Biochemist: The target is a bis(5'-nucleosyl)-tetraphosphatase (asymmetrical) from Bacillota: MLGKYVRVRVTNPIRSVNRQFGFIYQLNFGVIEGKKRYDSASSGAYIMGITHPVRTFDGRVIAAIRRSDGSPTVYVVAPKSMRFISYQIEDAVAFAEKGRDYKLECLYERSCGAVVYRRINDEIRYLLIKNRRSTHWGFPKGHVEKGETFEQTAMREVLEETGIHIQILPQFASKSEYTIQGRVEKTVTIYLAKTRDTQTTIQREEIEDYIWLNFDKAMDTLRFINDRNILQSAHDFLVKQHIC

The starting design is a 94-residue minibinder: MEDLDKYLDADPKIIKENIIKVLKELGFKVKINKDDPNKLYAEKKVDFEDEELWKKREKFAKFLAKLMKKGKIDAAMYLKPDDYNVVVIEVKIL

Here is the predicted structure of the unmutated complex.
């Protein structure tokens, strides 16, 4: 269902009272239109991105709420122009779903991280990490959390994963969009940051290894063209700033 | 639809009368069940573009939810299954 364009027929409009639990709907809720009667039991949907009641809504399925109690999956539908991520969806459905044990499967993800550099033996070196779930080296990064700016996310993720405090250089950010596993649409923002920290302390539960490499060796180590393009851009920026 | 909260602890008869009054003020056609005078069924044609009406309905829905939490009523608000141009409010006074 994720990423499909659907029509929702509203059964419980926003601001109505729920019969079973007495909560007030903070979103329009309905059923995804389908041809088979037994499919409609698994076709419940919240509508995000509108603030007034509607009878029907045409939108994109942006999430699936999979409850562990065996009740049917409930979907989240939004306008095609709106890209809500997991914490926004969790907040939006909390009026009905808070206190339930569920897993949220999201179409959109947003991560922030940094190209981290420092001078080692009069040479600029870049920090790469190897995630335990990955066979590839990359930059430290992670998902945006509630209440954070993108820069705050980058600083927190670098600190959590590597123990390194960073100072982000203004005027550099690299944004990329790509699809993971053929269904998750990911947006990644990578900043350029310096550090004075001389010790790297990885979070061993998630990070397998780290390495500080000069530009040429880091380029040889990065497997994905997007990561190489980010590093090239960061290096060029440092050259223009007379840091390299 | 003034201060509805003053009715939260009223007698069931007064709660029923106030709910009927507010439903009529909101433009609903109210039917009382012939076999149970404490069961109310109300219908209205939906006007999705009337923002002021939806604000009033939200205030009323919050009032119904408070009464439900106090065990004073059962209530539901939904679009009619066979005609989603119609909003329905059901109330049972307990």
């Amino acid at each position: 269902m994720l990423g499909k364009y659907v029509r929702v027929r509203v059964t419980n409009p926003i601001r109505s009272v729920n019969r079973q639990f007495g909560f007030i709907y903070q979103l329009n809720f309905g059923v995804i239109e389908g041809k088979k009667r037994y499919d409609s039991a698994s076709s419940g949907a919240y509508i995000m991105g509108i603030t007034h009641p509607v009878r029907t809504f045409d939108g994109r399925v942006i999430a699936a709420i999979r409850r562990s109690d065996g009740s049917p999956t409930v979907y989240v539908v939004a306008p095609k122009s709106m890209r809500f991520i997991s914490y926004q969806i969790e907040d939006a459905v909390a009026f009905a779903e808070k206190g339930r044990d569920y897993k949220l499967e999201c179409l959109y993800e947003r991560s922030c991280g940094a190209v981290v550099y420092r001078r080692i033996n009069d040479e600029i070196r870049y920090l790469l990490i190897k995630n335990r779930r990955s066979t590839h080296w990359g930059f430290p990064k992670g998902h945006v959390e509630k209440g954070e700016t993108f820069e705050q996310t980058a600083m927190r993720e670098v600190l959590e994963e590597t123990g390194i405090h960073i100072q982000i250089l203004p005027q550099f950010a690299s944004k990329s969009e790509y699809t993971i596993q053929g269904r998750v649409e990911k947006t990644v923002t990578i900043y350029l940051a310096k550090t004075r920290d001389t010790q790297t302390t990885i979070q061993r539960e998630e990070i397998e290894d780290y390495i500080w490499l000069n530009f040429d060796k880091a380029m040889d180590t990065l497997r994905f063209i997007n990561d190489r393009n980010i590093l090239q851009s960061a290096h060029d920026f440092l050259v223009k700033q007379h840091i390299c | 639809m003034e201060d509805l909260d003053k009715y939260l602890d009223a007698d069931p008869k007064i709660i029923k009368e106030n709910i009927i009054k507010v439903l009529k003020e909101l433009g609903f056609k109210v039917k009382i069940n012939k076999d149970d005078p404490n069961k109310l069924y109300a219908e209205k044609k939906v006007d999705f573009e009337d923002e002021e009406l939806w604000k009033k309905r939200e205030k009323f829905a919050k009032f119904l939810a408070k009464l439900m939490k106090k065990g004073k009523i059962d209530a539901a608000m939904y679009l009619k299954p066979d005609d989603y141009n119609v909003v329905v409010i059901e109330v049972k006074i307990l």

How does it sit?

Structural biologist: Every structure and outcome here is predicted in silico, not measured. The binder's third strand pairs with the target, Met77 and Leu79 making backbone hydrogen bonds to target Val17 and Thr11. Binder Phe48 and Trp54 meet around target Pro53, and the third helix lies along target Arg15, Gly22 and Ile24. Binder Glu58 and Glu90 form salt bridges with target Arg15 and Arg19, respectively.

Biochemist: What does A61G+M77G+E90Y do in the first round?

Structural biologist: It is predicted to diminish binding, and no reliable pose emerges. Binder Met77 loses the side chain that rests on target Ser16, Glu90 loses its charge, and Ala61 shrinks. Two flexible glycines may loosen the helix and strand, but the effects cannot be separated.

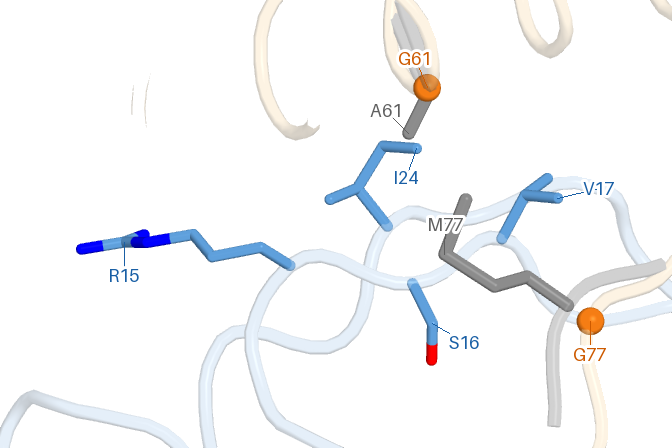
M77G and A61G on the earlier pose near target Arg15, Ser16, Val17 and Ile24, with old side chains gray, new ones orange and target residues blue. Dashes in these pictures mark polar contacts in a single prediction; the discussion ignores those that don't recur across predictions.

Biochemist: And L79K+Y84H+N85F?

Structural biologist: That ranks lower than the start, with uncertain placement. Binder Leu79 nestles against target Val10, Thr11 and Pro13, a largely nonpolar patch that probably suits lysine poorly. The other substitutions alter the binder's Tyr84 and Asn85, both touching target Arg55.

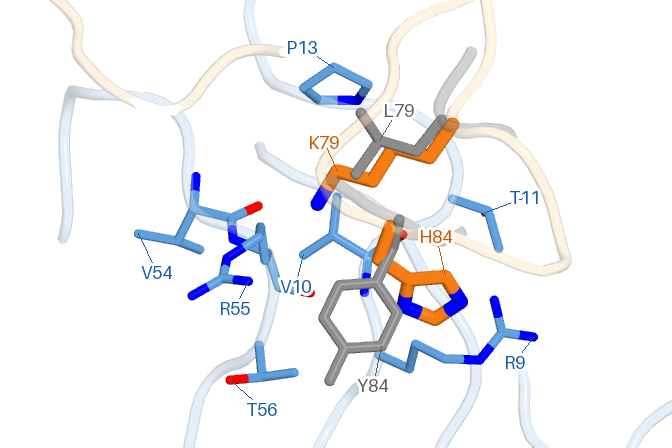
L79K and Y84H laid onto the earlier pose, near target Val10, Thr11, Pro13 and Arg55.

Biochemist: How about F48Y+A61S+A76G?

Structural biologist: The calculation disfavors it and settles on no clear arrangement. The binder's Phe48 gains a hydroxyl near target Pro53, Ala61 gains one near target Arg15, and Ala76 loses its methyl against target Arg19. Nothing singles out a cause.

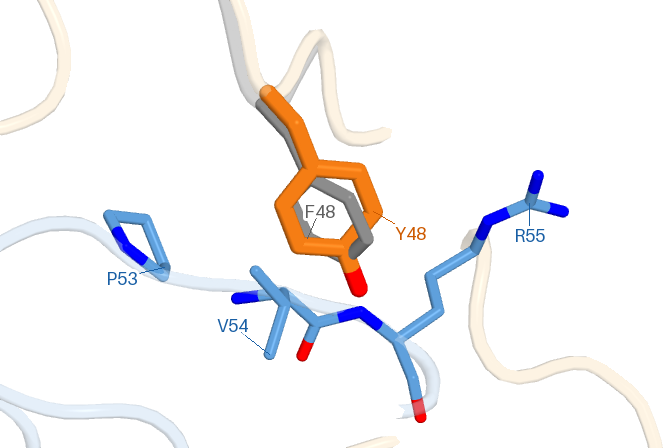
F48Y on the earlier pose, beside target Pro53, Val54 and Arg55.

Biochemist: What happens with W54Y+M68I+Y78N?

Structural biologist: It is predicted to be harmful, and the docking is unresolved. Binder Trp54 lies against target Pro13 and Pro53; prolines stack well on aromatic rings, and tyrosine offers less surface. The binder also swaps Met68, by target Gly22, for a branched residue and loses the peripheral Tyr78 ring.

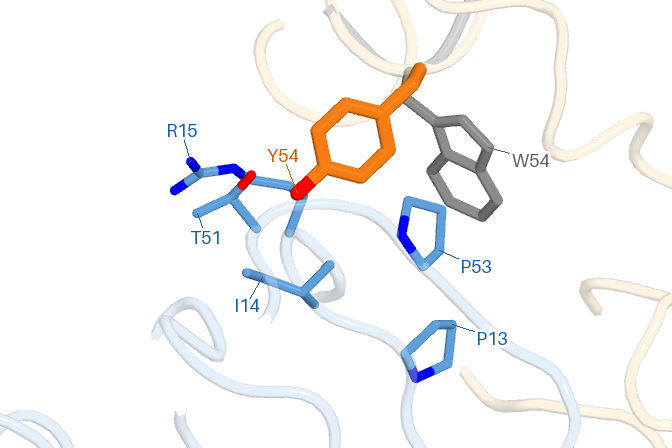
W54Y on the earlier pose, near target Pro13 and Pro53.

Biochemist: And E58Y+A61G+L79Q?

Structural biologist: This ranks below the start, without a dependable pose. The binder gives up the Glu58 charge facing target Arg15 and the Ala61 methyl. Leu79 again turns polar, which hints that target Val10 and Pro13 prefer a hydrophobic neighbor.

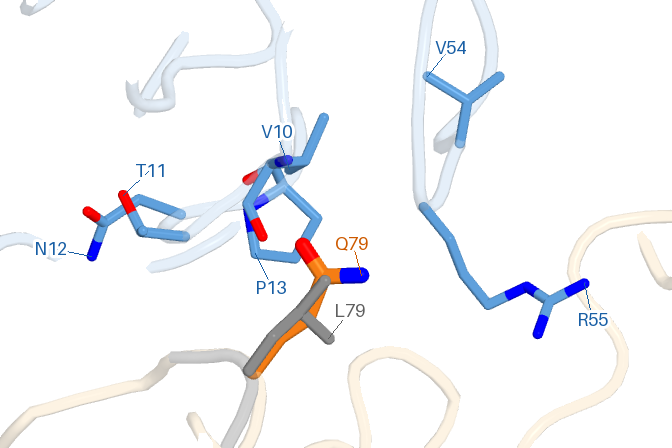
L79Q on the earlier pose, near target Val10, Thr11 and Pro13.

Biochemist: What about K55N alone?

Structural biologist: It is predicted to be damaging, leaving the binder's position in doubt. Binder Lys55, in the third helix, has no lasting contact with the target, so the contacts don't explain this. Asparagine's weaker helix propensity is one possibility.

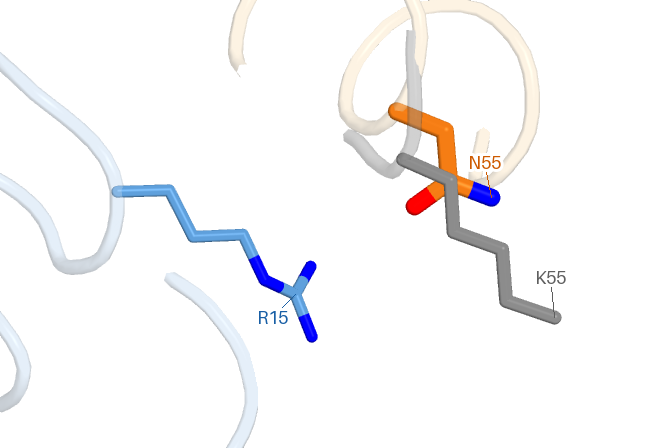
K55N, shown with target Arg15.

Biochemist: What comes of E58G+N85L+E90D?

Structural biologist: It is predicted to boost binding greatly, and becomes the current lead. Surprisingly, the binder loses its salt bridges from positions 58 and 90, and Leu85 merely brushes target Pro13 where asparagine hydrogen-bonded to target Arg55. Binder Tyr84 also leaves target Arg9. However, binder Arg57 now rests against target Arg15 and hydrogen-bonds to the backbone of Ile14 and Arg15. Removing the Glu58 side chain may make room, though no substitution is isolated.

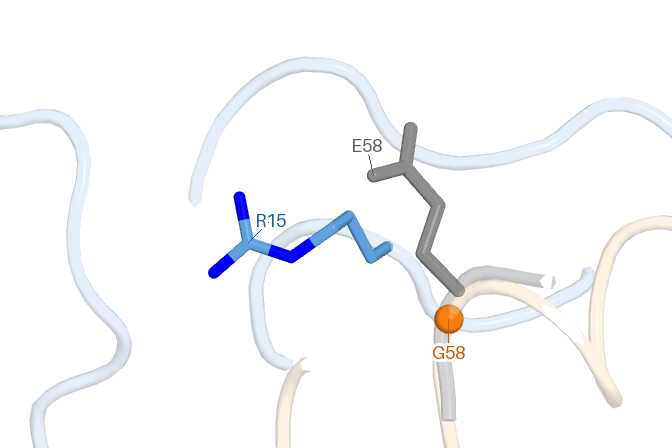
E58G beside target Arg15.

Biochemist: And A76G on that background?

Structural biologist: The calculation favors it, so it carries forward. Binder Ala76 presses on target Arg19, whereas glycine only grazes Arg19 and Val17. Binder Val88 now meets Arg19, while Arg57 eases off target Arg15. Losing the methyl may let Arg19 settle against the binder's sheet. The earlier loss involving A76G came with other substitutions and another background.

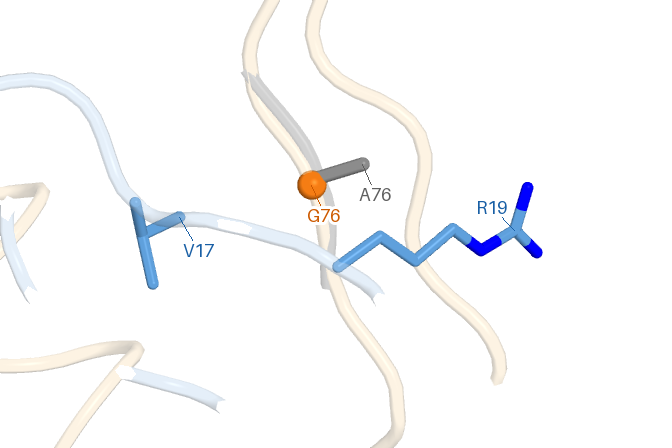
A76G near target Val17 and Arg19.

Biochemist: How does A61Q+L64F+D83N fare?

Structural biologist: It ranks far lower, with no trustworthy pose. In the current lead, binder Ala61 and Leu64 sit against target Ser16 and Val17, where larger side chains could crowd the interface. Neutralizing binder Asp83 also forfeits a salt bridge with target Arg55.

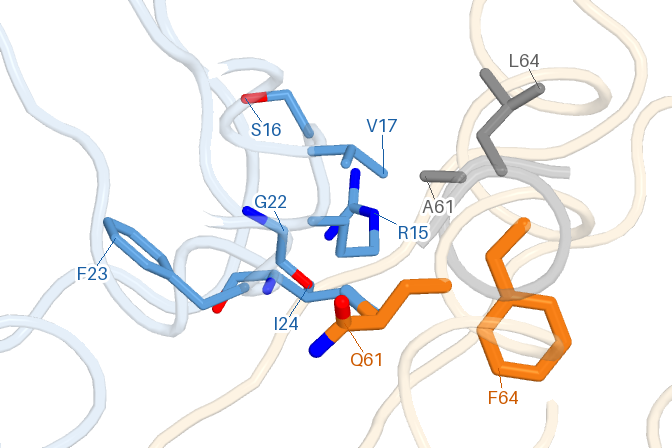
A61Q and L64F near target Ser16, Val17 and Ile24.

Biochemist: And F48L+R57Y+A75Y?

Structural biologist: That is predicted to be very harmful, and placement is unclear. Binder Phe48 spans target Pro53, Val54 and Arg55, which leucine may cover less well. Binder Ala75, just reaching target Val17 to Arg19, becomes much bulkier, and Arg57 turns aromatic beside target Arg15. Any of these could contribute.

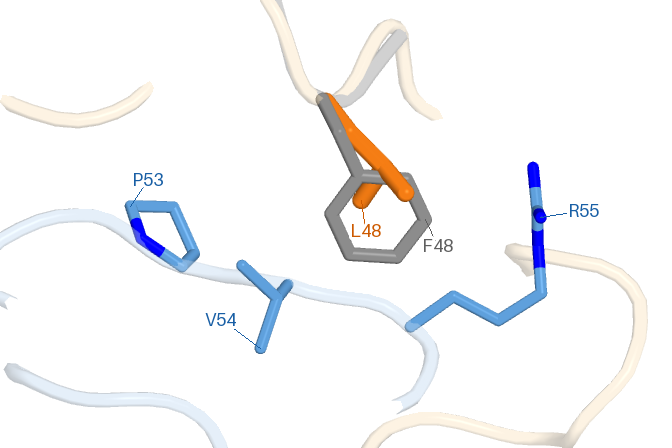
F48L on the earlier pose, beside target Pro53, Val54 and Arg55.

Biochemist: What of R57N+M77A+D83E?

Structural biologist: The calculation strongly disfavors it and finds no convincing complex. Binder Met77 covers target Ser16 and Val17 while its backbone bonds to Asn12 and Val17. Alanine could keep those bonds, but little of the packing. Lengthening binder Asp83 may also misalign its salt bridge, while Arg57 has little contact to lose.

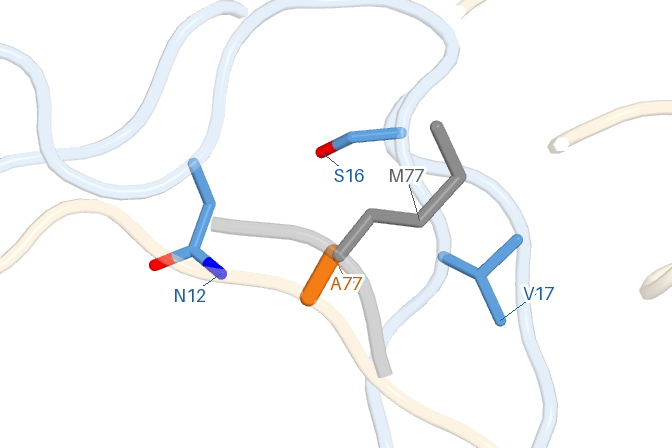
M77A near target Asn12, Ser16 and Val17.

Biochemist: And L64K+A65S+M77L?

Structural biologist: It ranks lower, and the binder moves to another site. Its Lys64 forms salt bridges with target Glu208 and Asp209, Ser65 hydrogen-bonds to target Lys130 and Glu208, and Leu77 pairs with the backbone of target Tyr210. The original residues touch target Val17, Ile24 and Ser16, so I infer that the combination fits that less polar surface poorly.

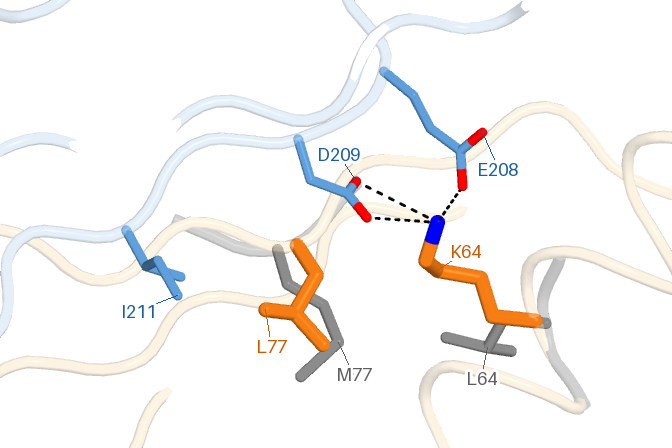
M77L and L64K, with the old binder laid onto the new pose near target Glu208, Asp209 and Ile211.

Biochemist: What does F48Y do by itself?

Structural biologist: It is predicted to be harmless, ranking about level, and is not kept. Tyrosine covers target Pro53, Val54 and Arg55 just as phenylalanine does. The ring seems to be what counts, with the hydroxyl adding no evident benefit.

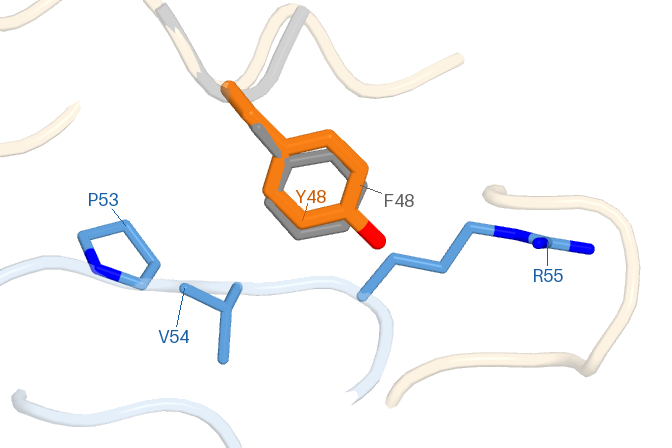
F48Y against target Pro53, Val54 and Arg55.

Biochemist: And R57Y+A61S+A65V?

Structural biologist: This is predicted to be advantageous and becomes the current lead. Binder Ser61 hydrogen-bonds to the backbone of target Arg15 and touches Ile24, while Val65 reaches target Val17 as well as Ile24. Binder Tyr57, like the arginine, only skims Arg15, and Met68 leaves target Gly22. A small donor and extra hydrophobic bulk plausibly improve the fit, but credit is shared, and R57Y and A61S each appeared in a lower-ranked combination.

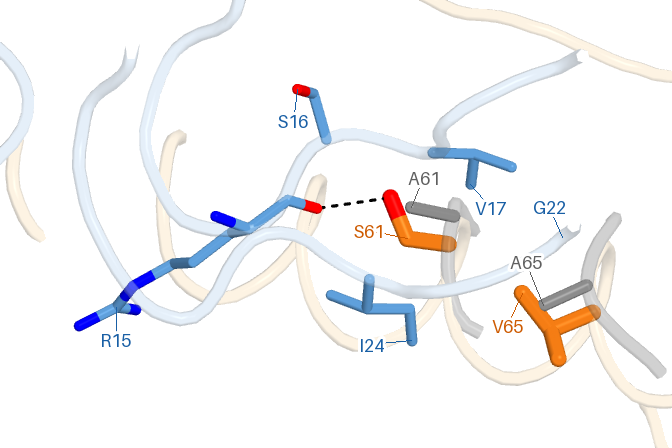
A61S and A65V near target Arg15, Val17 and Ile24.

Biochemist: How about Y57M+D74G+A75E?

Structural biologist: It is predicted to diminish binding. Binder Asp74 has a salt bridge with target Arg19, which glycine cannot make. Binder Glu75 now lies against target Val17, while Leu64 and Met68 lose that contact and Met68 returns to target Gly22. Met57 stays marginal. The lost charge pair and disturbed hydrophobic packing are likely costs.

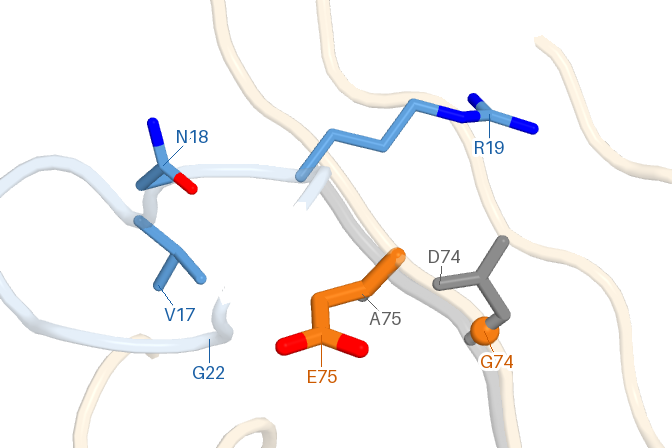
A75E and D74G near target Val17, Asn18 and Arg19.

Biochemist: And S61R+D74F+D83N?

Structural biologist: It ranks much lower, and no pose is credible. Arginine probably cannot fit where binder Ser61 tucks between target Arg15 and Ile24. The binder also loses the Asp74 and Asp83 charges that pair with target Arg19 and Arg55.

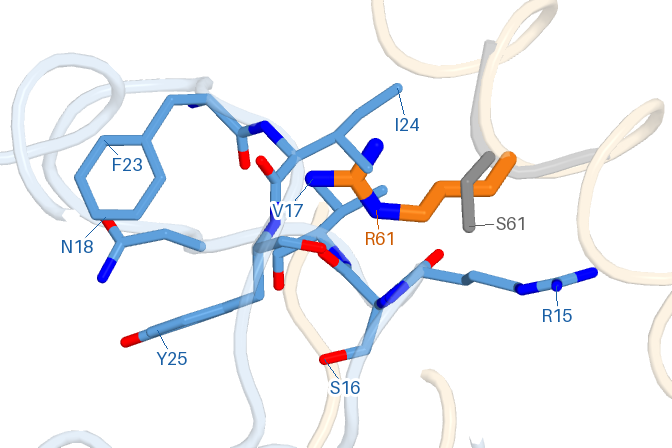
S61R on the earlier pose, near target Arg15, Val17 and Ile24.

Biochemist: What does L64Q do?

Structural biologist: It is predicted to be tolerated, with essentially no change, so leucine stays. Glutamine still leans on target Val17, presumably through its methylene groups. This binder position evidently need not be strictly hydrophobic.

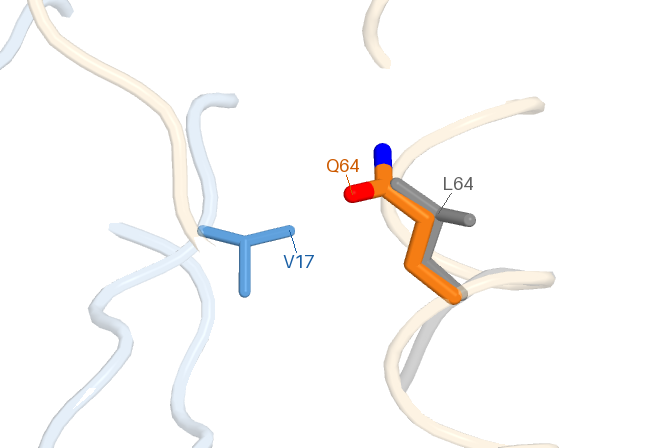
L64Q beside target Val17.

Biochemist: And K62R+M68F+Y78D?

Structural biologist: The calculation disfavors it heavily, and the binder relocates. In the current lead, its Lys62 and Met68 touch target Ile24 and Val17. Now binder Asp78 hydrogen-bonds to target Tyr178 and forms a salt bridge with Lys186, Phe68 meets target Asn229, and Arg62 sits near target Arg228, a like charge. Those new contacts apparently do not replace the original interface.

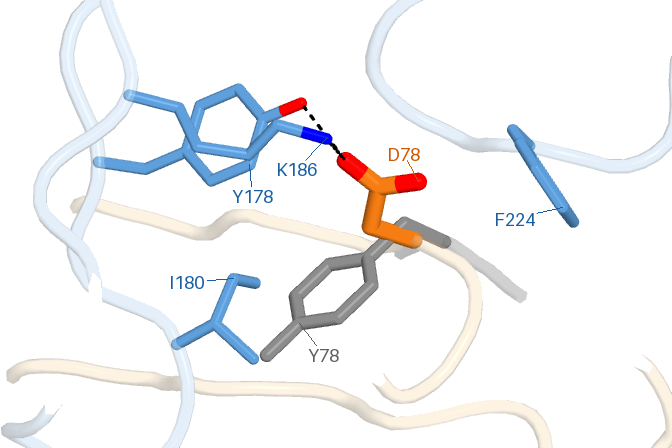
Y78D, with the old binder laid onto the new pose near target Tyr178, Ile180 and Lys186.

Biochemist: Which design ranks highest overall?

Structural biologist: The one carrying R57Y+E58G+A61S+A65V+A76G+N85L+E90D. It ranks far above the start, with a confidently predicted interface.

Its sequence is: MEDLDKYLDADPKIIKENIIKVLKELGFKVKINKDDPNKLYAEKKVDFEDEELWKKYGKFSKFLVKLMKKGKIDAGMYLKPDDYLVVVIDVKIL

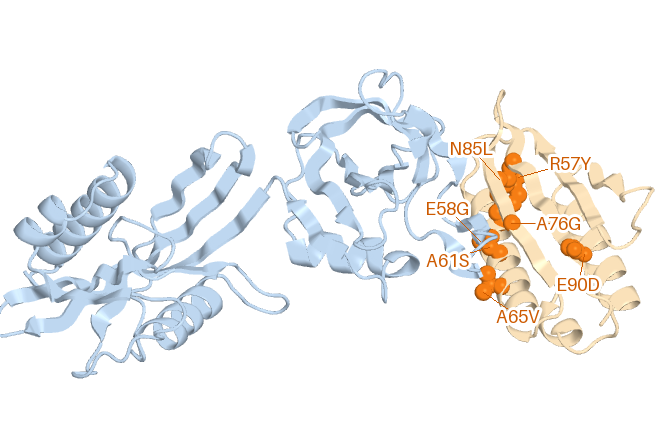
The final complex, with the target pale blue, the binder pale orange and side chains that differ from the start as orange spheres.

Biochemist: So what does this target want from a binder?

Structural biologist: The predictions favor a strand that pairs with the backbone of target Thr11 and Val17, with methionine at binder position 77 and hydrophobic leucine at 79. They favor aromatic rings at binder 48 and 54 around target Pro53, and aspartates at 74 and 83 facing target Arg19 and Arg55. Along the binder's helix, small Ser61 bonds to the backbone of target Arg15, while Val65 and Met68 cover target Val17, and Val65 also meets Ile24. Glycine is favored at binder 76, and Gly58 belongs to the largest gain. Binder 48 accepts tyrosine and 64 accepts glutamine.

The predictions argue against bulk at binder 61, polar residues at 79, shrinking Met77, removing either aspartate's charge and asparagine at 55. Most of that evidence comes from combined substitutions, so individual preferences remain inferences.